Interviewer: The target is a bacterial HipA N-terminal subdomain 1 domain-containing protein.

Target sequence: MKTSGLFLSYNEDGSVILGYEDYGVDIFDGYDYEVNYRLDKSNFKLLCKCLNLTANERVEDLLIKKFGYNFDSIAFETFCKQHKIVYARYIHIG

Starting minibinder: PFNLYVGENISEEDIKKNIKLAKKVIEMVEKALKKKPSPQTKKILRDFQSMLADLEEAEKKQQ

Backbone model:
Amino acid sequence: MKTSGLFLSYNEDGSVILGYEDYGVDIFDGYDYEVNYRLDKSNFKLLCKCLNLTANERVEDLLIKKFGYNFDSIAFETFCKQHKIVYARYIHIG
Amino acid sequence: PFNLYVGENISEEDIKKNIKLAKKVIEMVEKALKKKPSPQTKKILRDFQSMLADLEEAEKKQQ
Repeated sequence: MKTSGLFLSYNEDGSVILGYEDYGVDIFDGYDYEVNYRLDKSNFKLLCKCLNLTANERVEDLLIKKFGYNFDSIAFETFCKQHKIVYARYIHIG
Repeated sequence: PFNLYVGENISEEDIKKNIKLAKKVIEMVEKALKKKPSPQTKKILRDFQSMLADLEEAEKKQQ
């Protein structure tokens, strides 16, 4: 099974950056492609609640299970909007 | 290399800048799709279209 490009980064204030990376993208001259979502502490808690996260589960595993190995970012965004989960979004090419 | 951003507290200046850039990238990606269709490129197009929609919504709310 291929390793997912999904990552989470936890900040000191409790906010979380959730991102997906794709490497060596031809239409961007071989630069990497990254989509980022930043959720503050309360919105990340809401996300975990809506995903039905339990004590012995990793949120990364639930995200892959629900949105796929290649991380369907549109499905993720739709899910967040349906549940009133607020995020900031970045697209980075570099 | 570049970045696009949309979220809470985005400035009016950044909204306008990012709309312009998103539109340029969409045009470039659409041309690339016509030459060489691919699932990866289609996904990128959808990401930028979604970003543009959110940016335009943010711009509308500031007016």

All structures and binding effects here are computed, with none measured. What happens with Q40->S, in the binder's second helix?

Designer: Predicted affinity is about the same. The binder's Q40 hydrogen-bonds to target D22, while the shorter serine makes no lasting contact with the target. That bond appears to be worth little, perhaps because water can satisfy the same polar groups. The starting design remains the parent sequence, on which the next mutant is built.

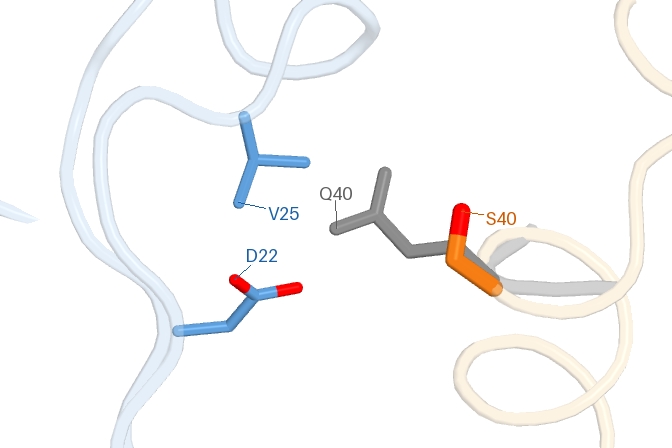
Q40->S near target D22 and V25, with the old side chain in gray, the new one in orange and target residues in blue. The close-ups each come from a single predicted structure, whose polar contacts are dashed; the description keeps to bonds found in a majority of the models.

Interviewer: What about E8->Q, in the loop after the binder's strand?

Designer: The calculation is essentially indifferent, so the parent sequence stays. E8 rests against target V86, and glutamine, similar in size but uncharged, loses that contact. Neither the charge nor this particular contact seems to contribute much.

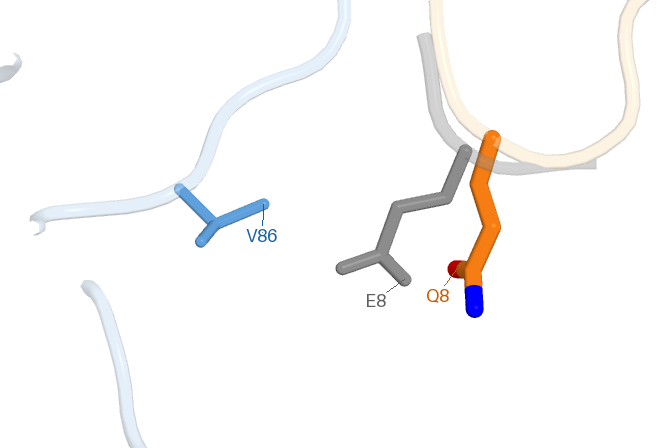
E8->Q beside target V86.

Interviewer: How does Y5->R + E8->S fare?

Designer: This mutant is predicted to bind worse and is set aside. In the binder's strand, Y5 lies against target A88 and Y90, whereas arginine keeps only Y90. Serine gives up the contact with target V86. Elsewhere, binder F48 gains target I93 and binder I44 loses target I27. Tyrosine's flat ring may cover the target strand better than a flexible, charged chain, but the two swaps cannot be separated here.

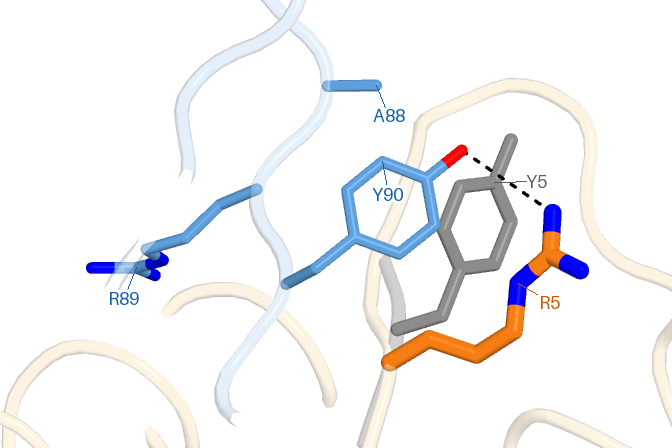
Y5->R with target A88, R89 and Y90.

Interviewer: And F2->I + V6->I, both in the strand?

Designer: Predicted affinity is higher, and both swaps enter the parent sequence. These positions pair with a target strand through backbone hydrogen bonds, position 2 with I93 and position 6 with R89, and both pairings survive. Binder I2 still sits against target I93, while I6, one carbon larger than valine, now also packs against target R89.

In the helices, binder V29 gains target F28 and binder F48 gains target I93, though some contacts disappear, including binder P1 with target Y31 and binder I44 with target I27. Isoleucine branches close to the backbone and suits strands, which may help, but neither swap can take the credit alone.

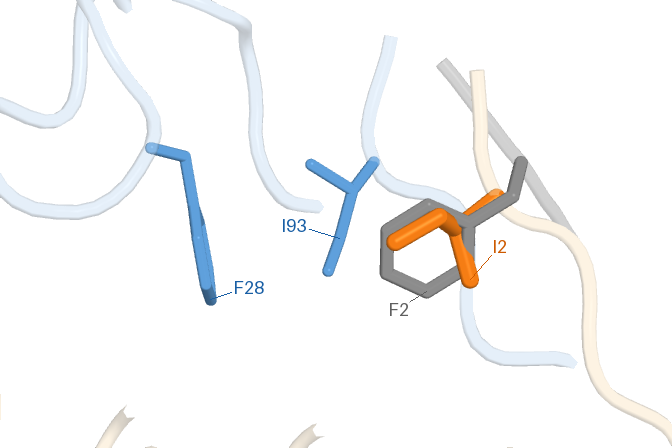
F2->I with target F28 and I93.

Interviewer: In the second helix, what does K43->A + M51->E do?

Designer: It is predicted to destabilize the complex severely, and neither swap is kept. Binder K43 leans on target Y20 and hydrogen-bonds to target S73 and the backbone of F71, all of which alanine forfeits. Binder M51 lies against target R89 and I91. Glutamate keeps those neighbors and adds a salt bridge to R89, but puts a charge beside the nonpolar I91. The cost could come from stripping water off that charge, from losing the lysine's bonds, or from both.

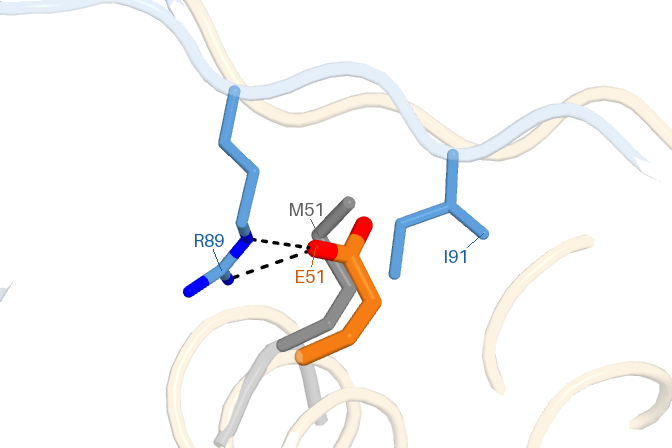
M51->E beside target R89 and I91.

Interviewer: What is the result for L4->N + D47->E?

Designer: The calculation strongly disfavors it, so the parent sequence stands. Binder L4 makes a backbone hydrogen bond with target I91, while asparagine only grazes that stretch. Binder I6 also loses its backbone bond and packing with target R89, suggesting that the strand pairing is loosening. In the helix, E47 preserves the aspartate's hydrogen bonds to target Y33 and S73 and adds one to Y20, although binder K43 loses its bond to S73. The strand looks the likelier source of trouble, but that is an inference from a double swap.

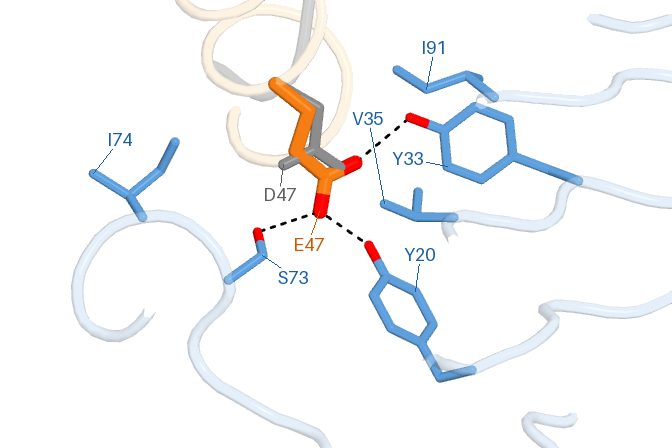
D47->E among target Y20, Y33, V35, S73, I74 and I91.

Interviewer: How about L4->M + S50->D?

Designer: Predicted affinity is much lower, and the mutant is dropped. Methionine retains the backbone bond to target I91. In the second helix, binder S50 hydrogen-bonds to both E77 and R89 of the target. Aspartate forms a salt bridge with R89 but brings its negative charge close to E77. It also touches target I74, which binder R46 no longer does. A neutral hydroxyl may suit a spot between opposite charges better, though replacing L4 could be costly too.

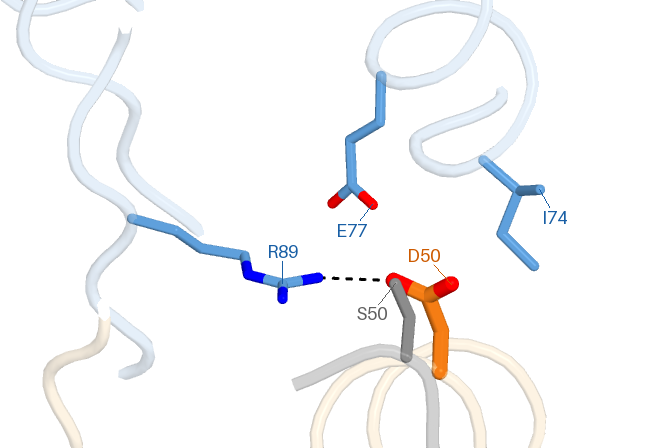
S50->D with target I74, E77 and R89.

Interviewer: Back at binder position 40, what comes of Q40->N?

Designer: It is computed to be roughly neutral, and the parent sequence keeps glutamine. The shorter amide still hydrogen-bonds to target D22, while binder K43 loses its bond to target S73. Taken with the serine mutant, this suggests that position 40 accepts various polar side chains.

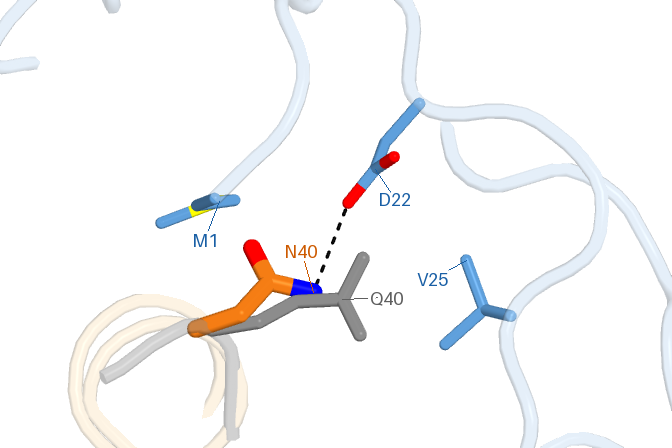
Q40->N near target M1, D22 and V25.

Interviewer: What about I44->T + R46->T, further along that helix?

Designer: That pair is predicted to bind far worse and is not carried forward. Binder I44 nestles against the aromatic rings of target F28 and Y33. The smaller, more polar threonine touches target I27 and F28 but loses Y33. At position 46, threonine gives up the arginine's contact with target I74. Other contacts shift as well, with binder V29 losing target I27 and binder N3 moving its hydrogen bond from target H92 to Y90. Poorer nonpolar packing is a plausible cause, and either swap could contribute.

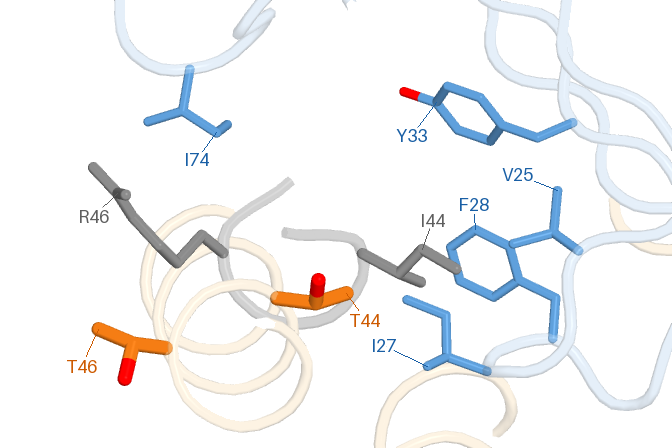
I44->T + R46->T with target V25, I27, F28, Y33 and I74.

Interviewer: How does the loop respond to E8->P?

Designer: The swap is predicted to stabilize the complex, and it joins the parent sequence. Binder E8 has no stable target contact in the design carrying I2 and I6, whereas proline settles against target V86 and A88. Binder D47 also gains a hydrogen bond to target Y20, while binder K43 loses one to target S73. Since glutamine changes little here, removing the charge is probably not the explanation. Proline's ring more likely helps by stiffening the loop and offering a compact nonpolar surface.

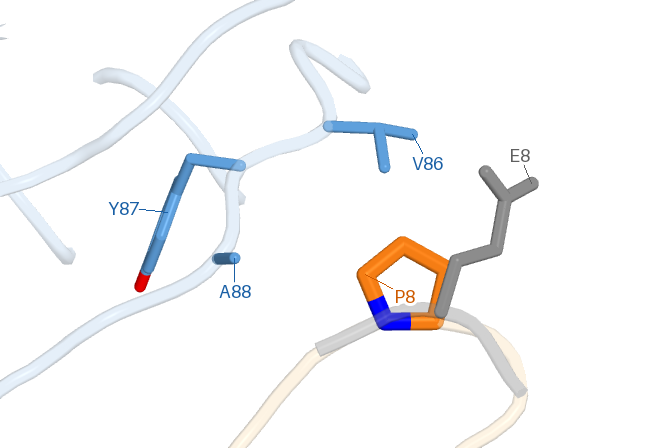
E8->P with target V86, Y87 and A88.

Interviewer: And P1->G, at the binder's N-terminus?

Designer: Predicted binding hardly moves, so P1 stays. Proline only brushes target H92, I93 and G94, and glycine just skims I93. There seems to be little interface here to lose.

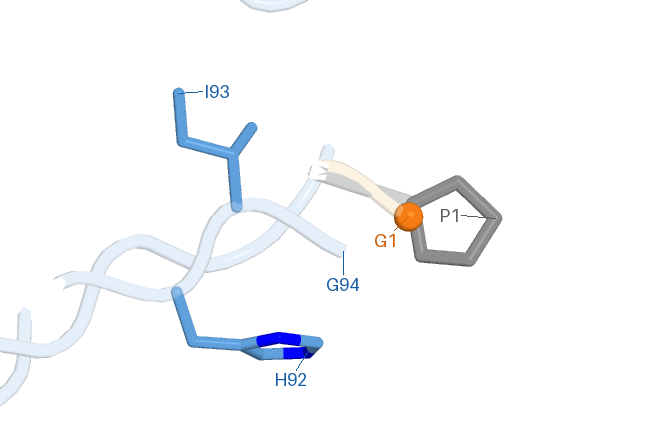
P1->G near target H92, I93 and G94.

Interviewer: What does I6->L + P8->G give?

Designer: It is computed to be unfavorable, leaving the parent sequence as it is. Leucine maintains the backbone bond to target R89 but loses the isoleucine's packing there. Glycine, with no side chain, loses the proline's contacts with target V86 and A88 and probably makes the loop more mobile. Each swap removes packing, so both may share the cost.

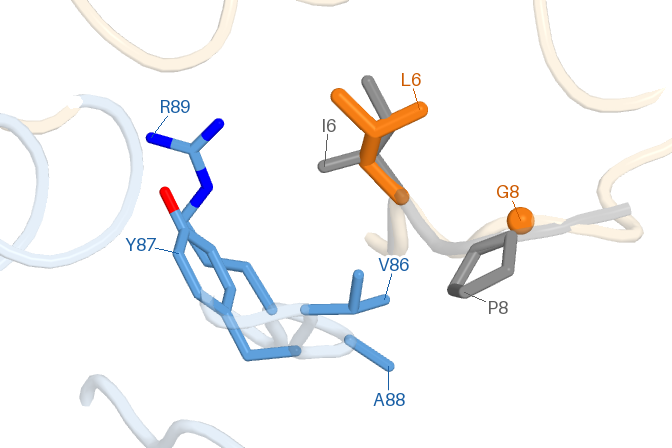
I6->L + P8->G along target V86, Y87, A88 and R89.

Interviewer: What happens with G7->K + L33->I?

Designer: Predicted affinity is lower, and both swaps are discarded. Binder G7, in the loop, lies at the fringe of target Y87 and A88, and lysine makes firmer contact with A88. Binder position 33, in the first helix, has no consistent target contact with either side chain. Binder T41 even gains target I27, so the contacts do not explain the result. The binder's own fold may prefer glycine in that loop or leucine in that helix.

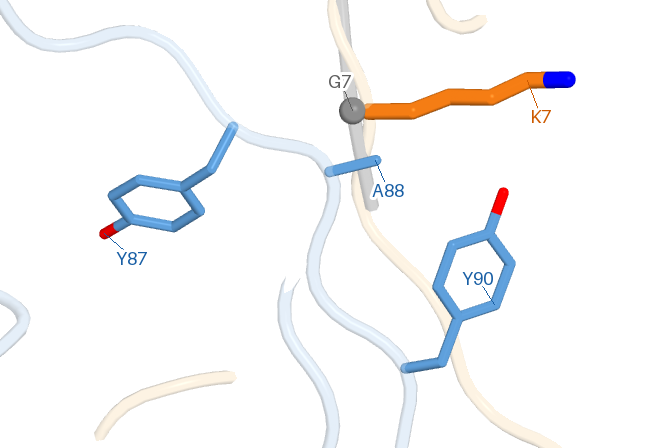
G7->K with target Y87, A88 and Y90.

Interviewer: How does L4->Y do on its own?

Designer: It is predicted to destabilize the complex greatly, so L4 is retained. Tyrosine keeps the backbone bond to target I91 and adds packing against it, and binder Y5 gains target A88. The loss of binder D47's bond to target Y20 hardly accounts for so large an effect. The mutants carrying asparagine or methionine here also fare very badly, albeit with second swaps. Leucine's particular shape may help seat the strand against the rest of the binder.

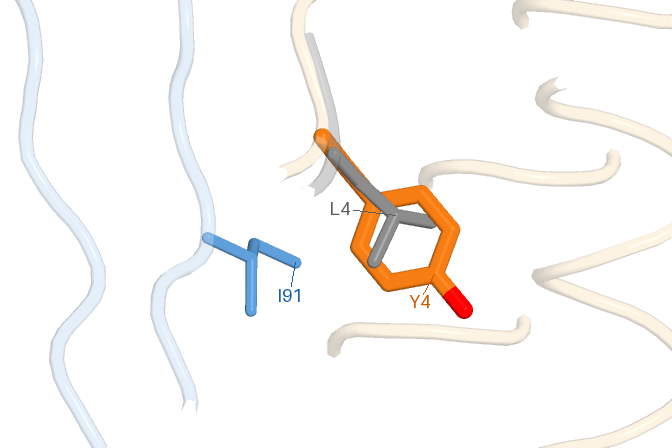
L4->Y beside target I91.

Interviewer: And its strand neighbor, N3->H?

Designer: The calculation shows no clear preference, and the parent sequence keeps asparagine. Histidine preserves the hydrogen bond to target H92 and also packs against that residue, but the added contact brings no evident gain.

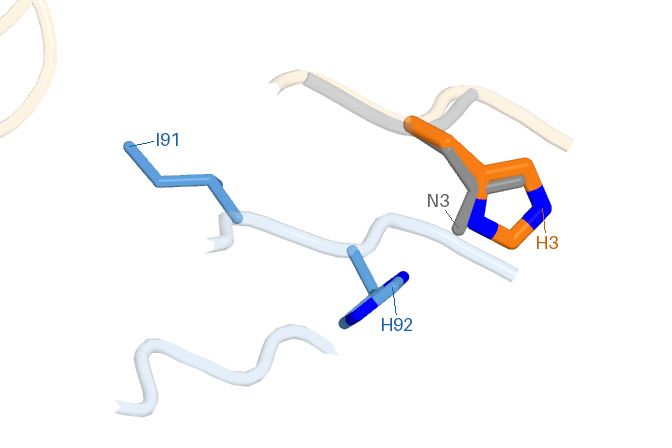
N3->H with target I91 and H92.

Interviewer: What about I44->L, in the second helix?

Designer: This mutant is predicted to bind much worse, so isoleucine stays. Binder I44 contacts target F28 and Y33, whereas leucine contacts I27 and Y33. Binder D47 loses its bond to target Y20, and new contacts from binder L4 to target I91 and binder V25 to target F28 apparently do not compensate. Leucine has the same atoms, differently branched, so shape seems to matter. Like threonine, it reaches only one of the two aromatic rings.

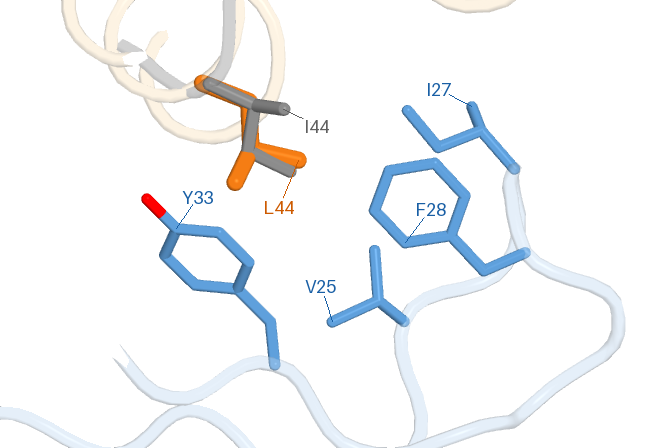
I44->L among target V25, I27, F28 and Y33.

Interviewer: What is the effect of Y5->Q?

Designer: It is disfavored by the calculation and is not adopted. Both side chains lie against target Y90, so the contact partners alone do not explain the drop. With the arginine mutant also doing worse, I infer that an aromatic ring fits against Y90 better than a flexible polar chain.

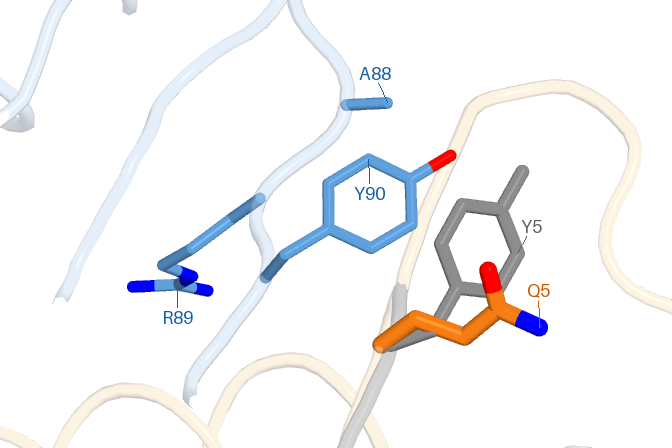
Y5->Q with target A88, R89 and Y90.

Interviewer: How does N3->H + M51->L turn out?

Designer: The pair is predicted to bind better and becomes the parent sequence. Binder H3 again hydrogen-bonds to and packs against target H92, while L51 touches target R89 and I91 just as methionine does. Because N3->H alone is about neutral in the same parent sequence, the gain points to leucine, either by itself or together with histidine. Its partners are unchanged, so the reason is uncertain, but a less flexible nonpolar side chain may fill the site at a smaller cost in lost motion.

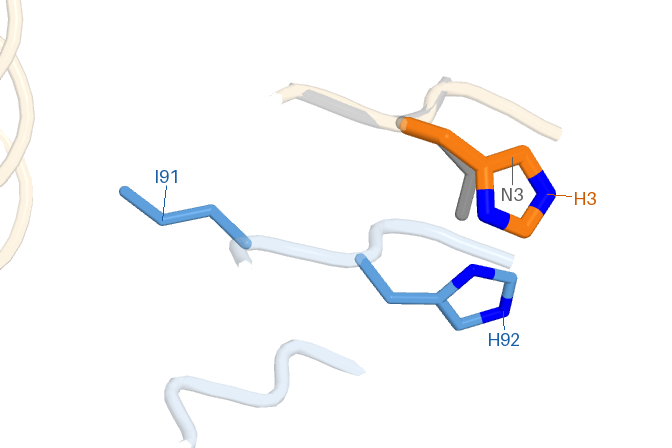
N3->H beside target I91 and H92.

Interviewer: Which design comes out best overall?

Designer: The one carrying F2->I + N3->H + V6->I + E8->P + M51->L. Its predicted affinity is far higher than that of the starting design, and its interface is modelled with confidence.

Final sequence: PIHLYIGPNISEEDIKKNIKLAKKVIEMVEKALKKKPSPQTKKILRDFQSLLADLEEAEKKQQ

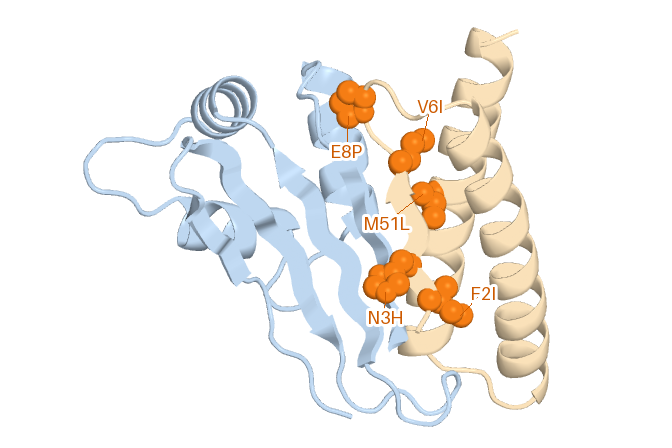
The whole final complex, with the target in pale blue, the binder in pale orange and side chains that differ from the start as orange spheres.

Interviewer: So what does this target want from a binder?

Designer: The predictions favor a binder strand whose positions 2, 4 and 6 pair through the backbone with target I93, I91 and R89. They favor isoleucines at 2 and 6, judged as a pair, leucine at 4 and tyrosine at 5 against target Y90, followed by a loop proline at 8 on target V86 and A88.

From the helices, they favor well-fitted nonpolar side chains. Binder M28, V29 and A32 cover the target's I27 and F28 loop, binder I44 spans target F28 and Y33, binder F48 meets target Y33, I91 and I93, and binder L51 rests on target R89 and I91.

Polar residues complete the modelled interface. Binder K43 hydrogen-bonds to target Y20 and the backbone of N70 and F71, and binder D47 to target Y20, Y33 and S73. The binder's neutral S50 links target E77 and R89, while its D54 forms salt bridges with target K81 and R89.

Binder positions 1 and 40 appear tolerant. The clearest things to avoid are tyrosine at 4, leucine at 44 and glutamine at 5. With less certainty, since the swaps come in pairs, the predictions also argue against trimming K43 or placing a negative charge at 50 or 51, even when it makes a new salt bridge.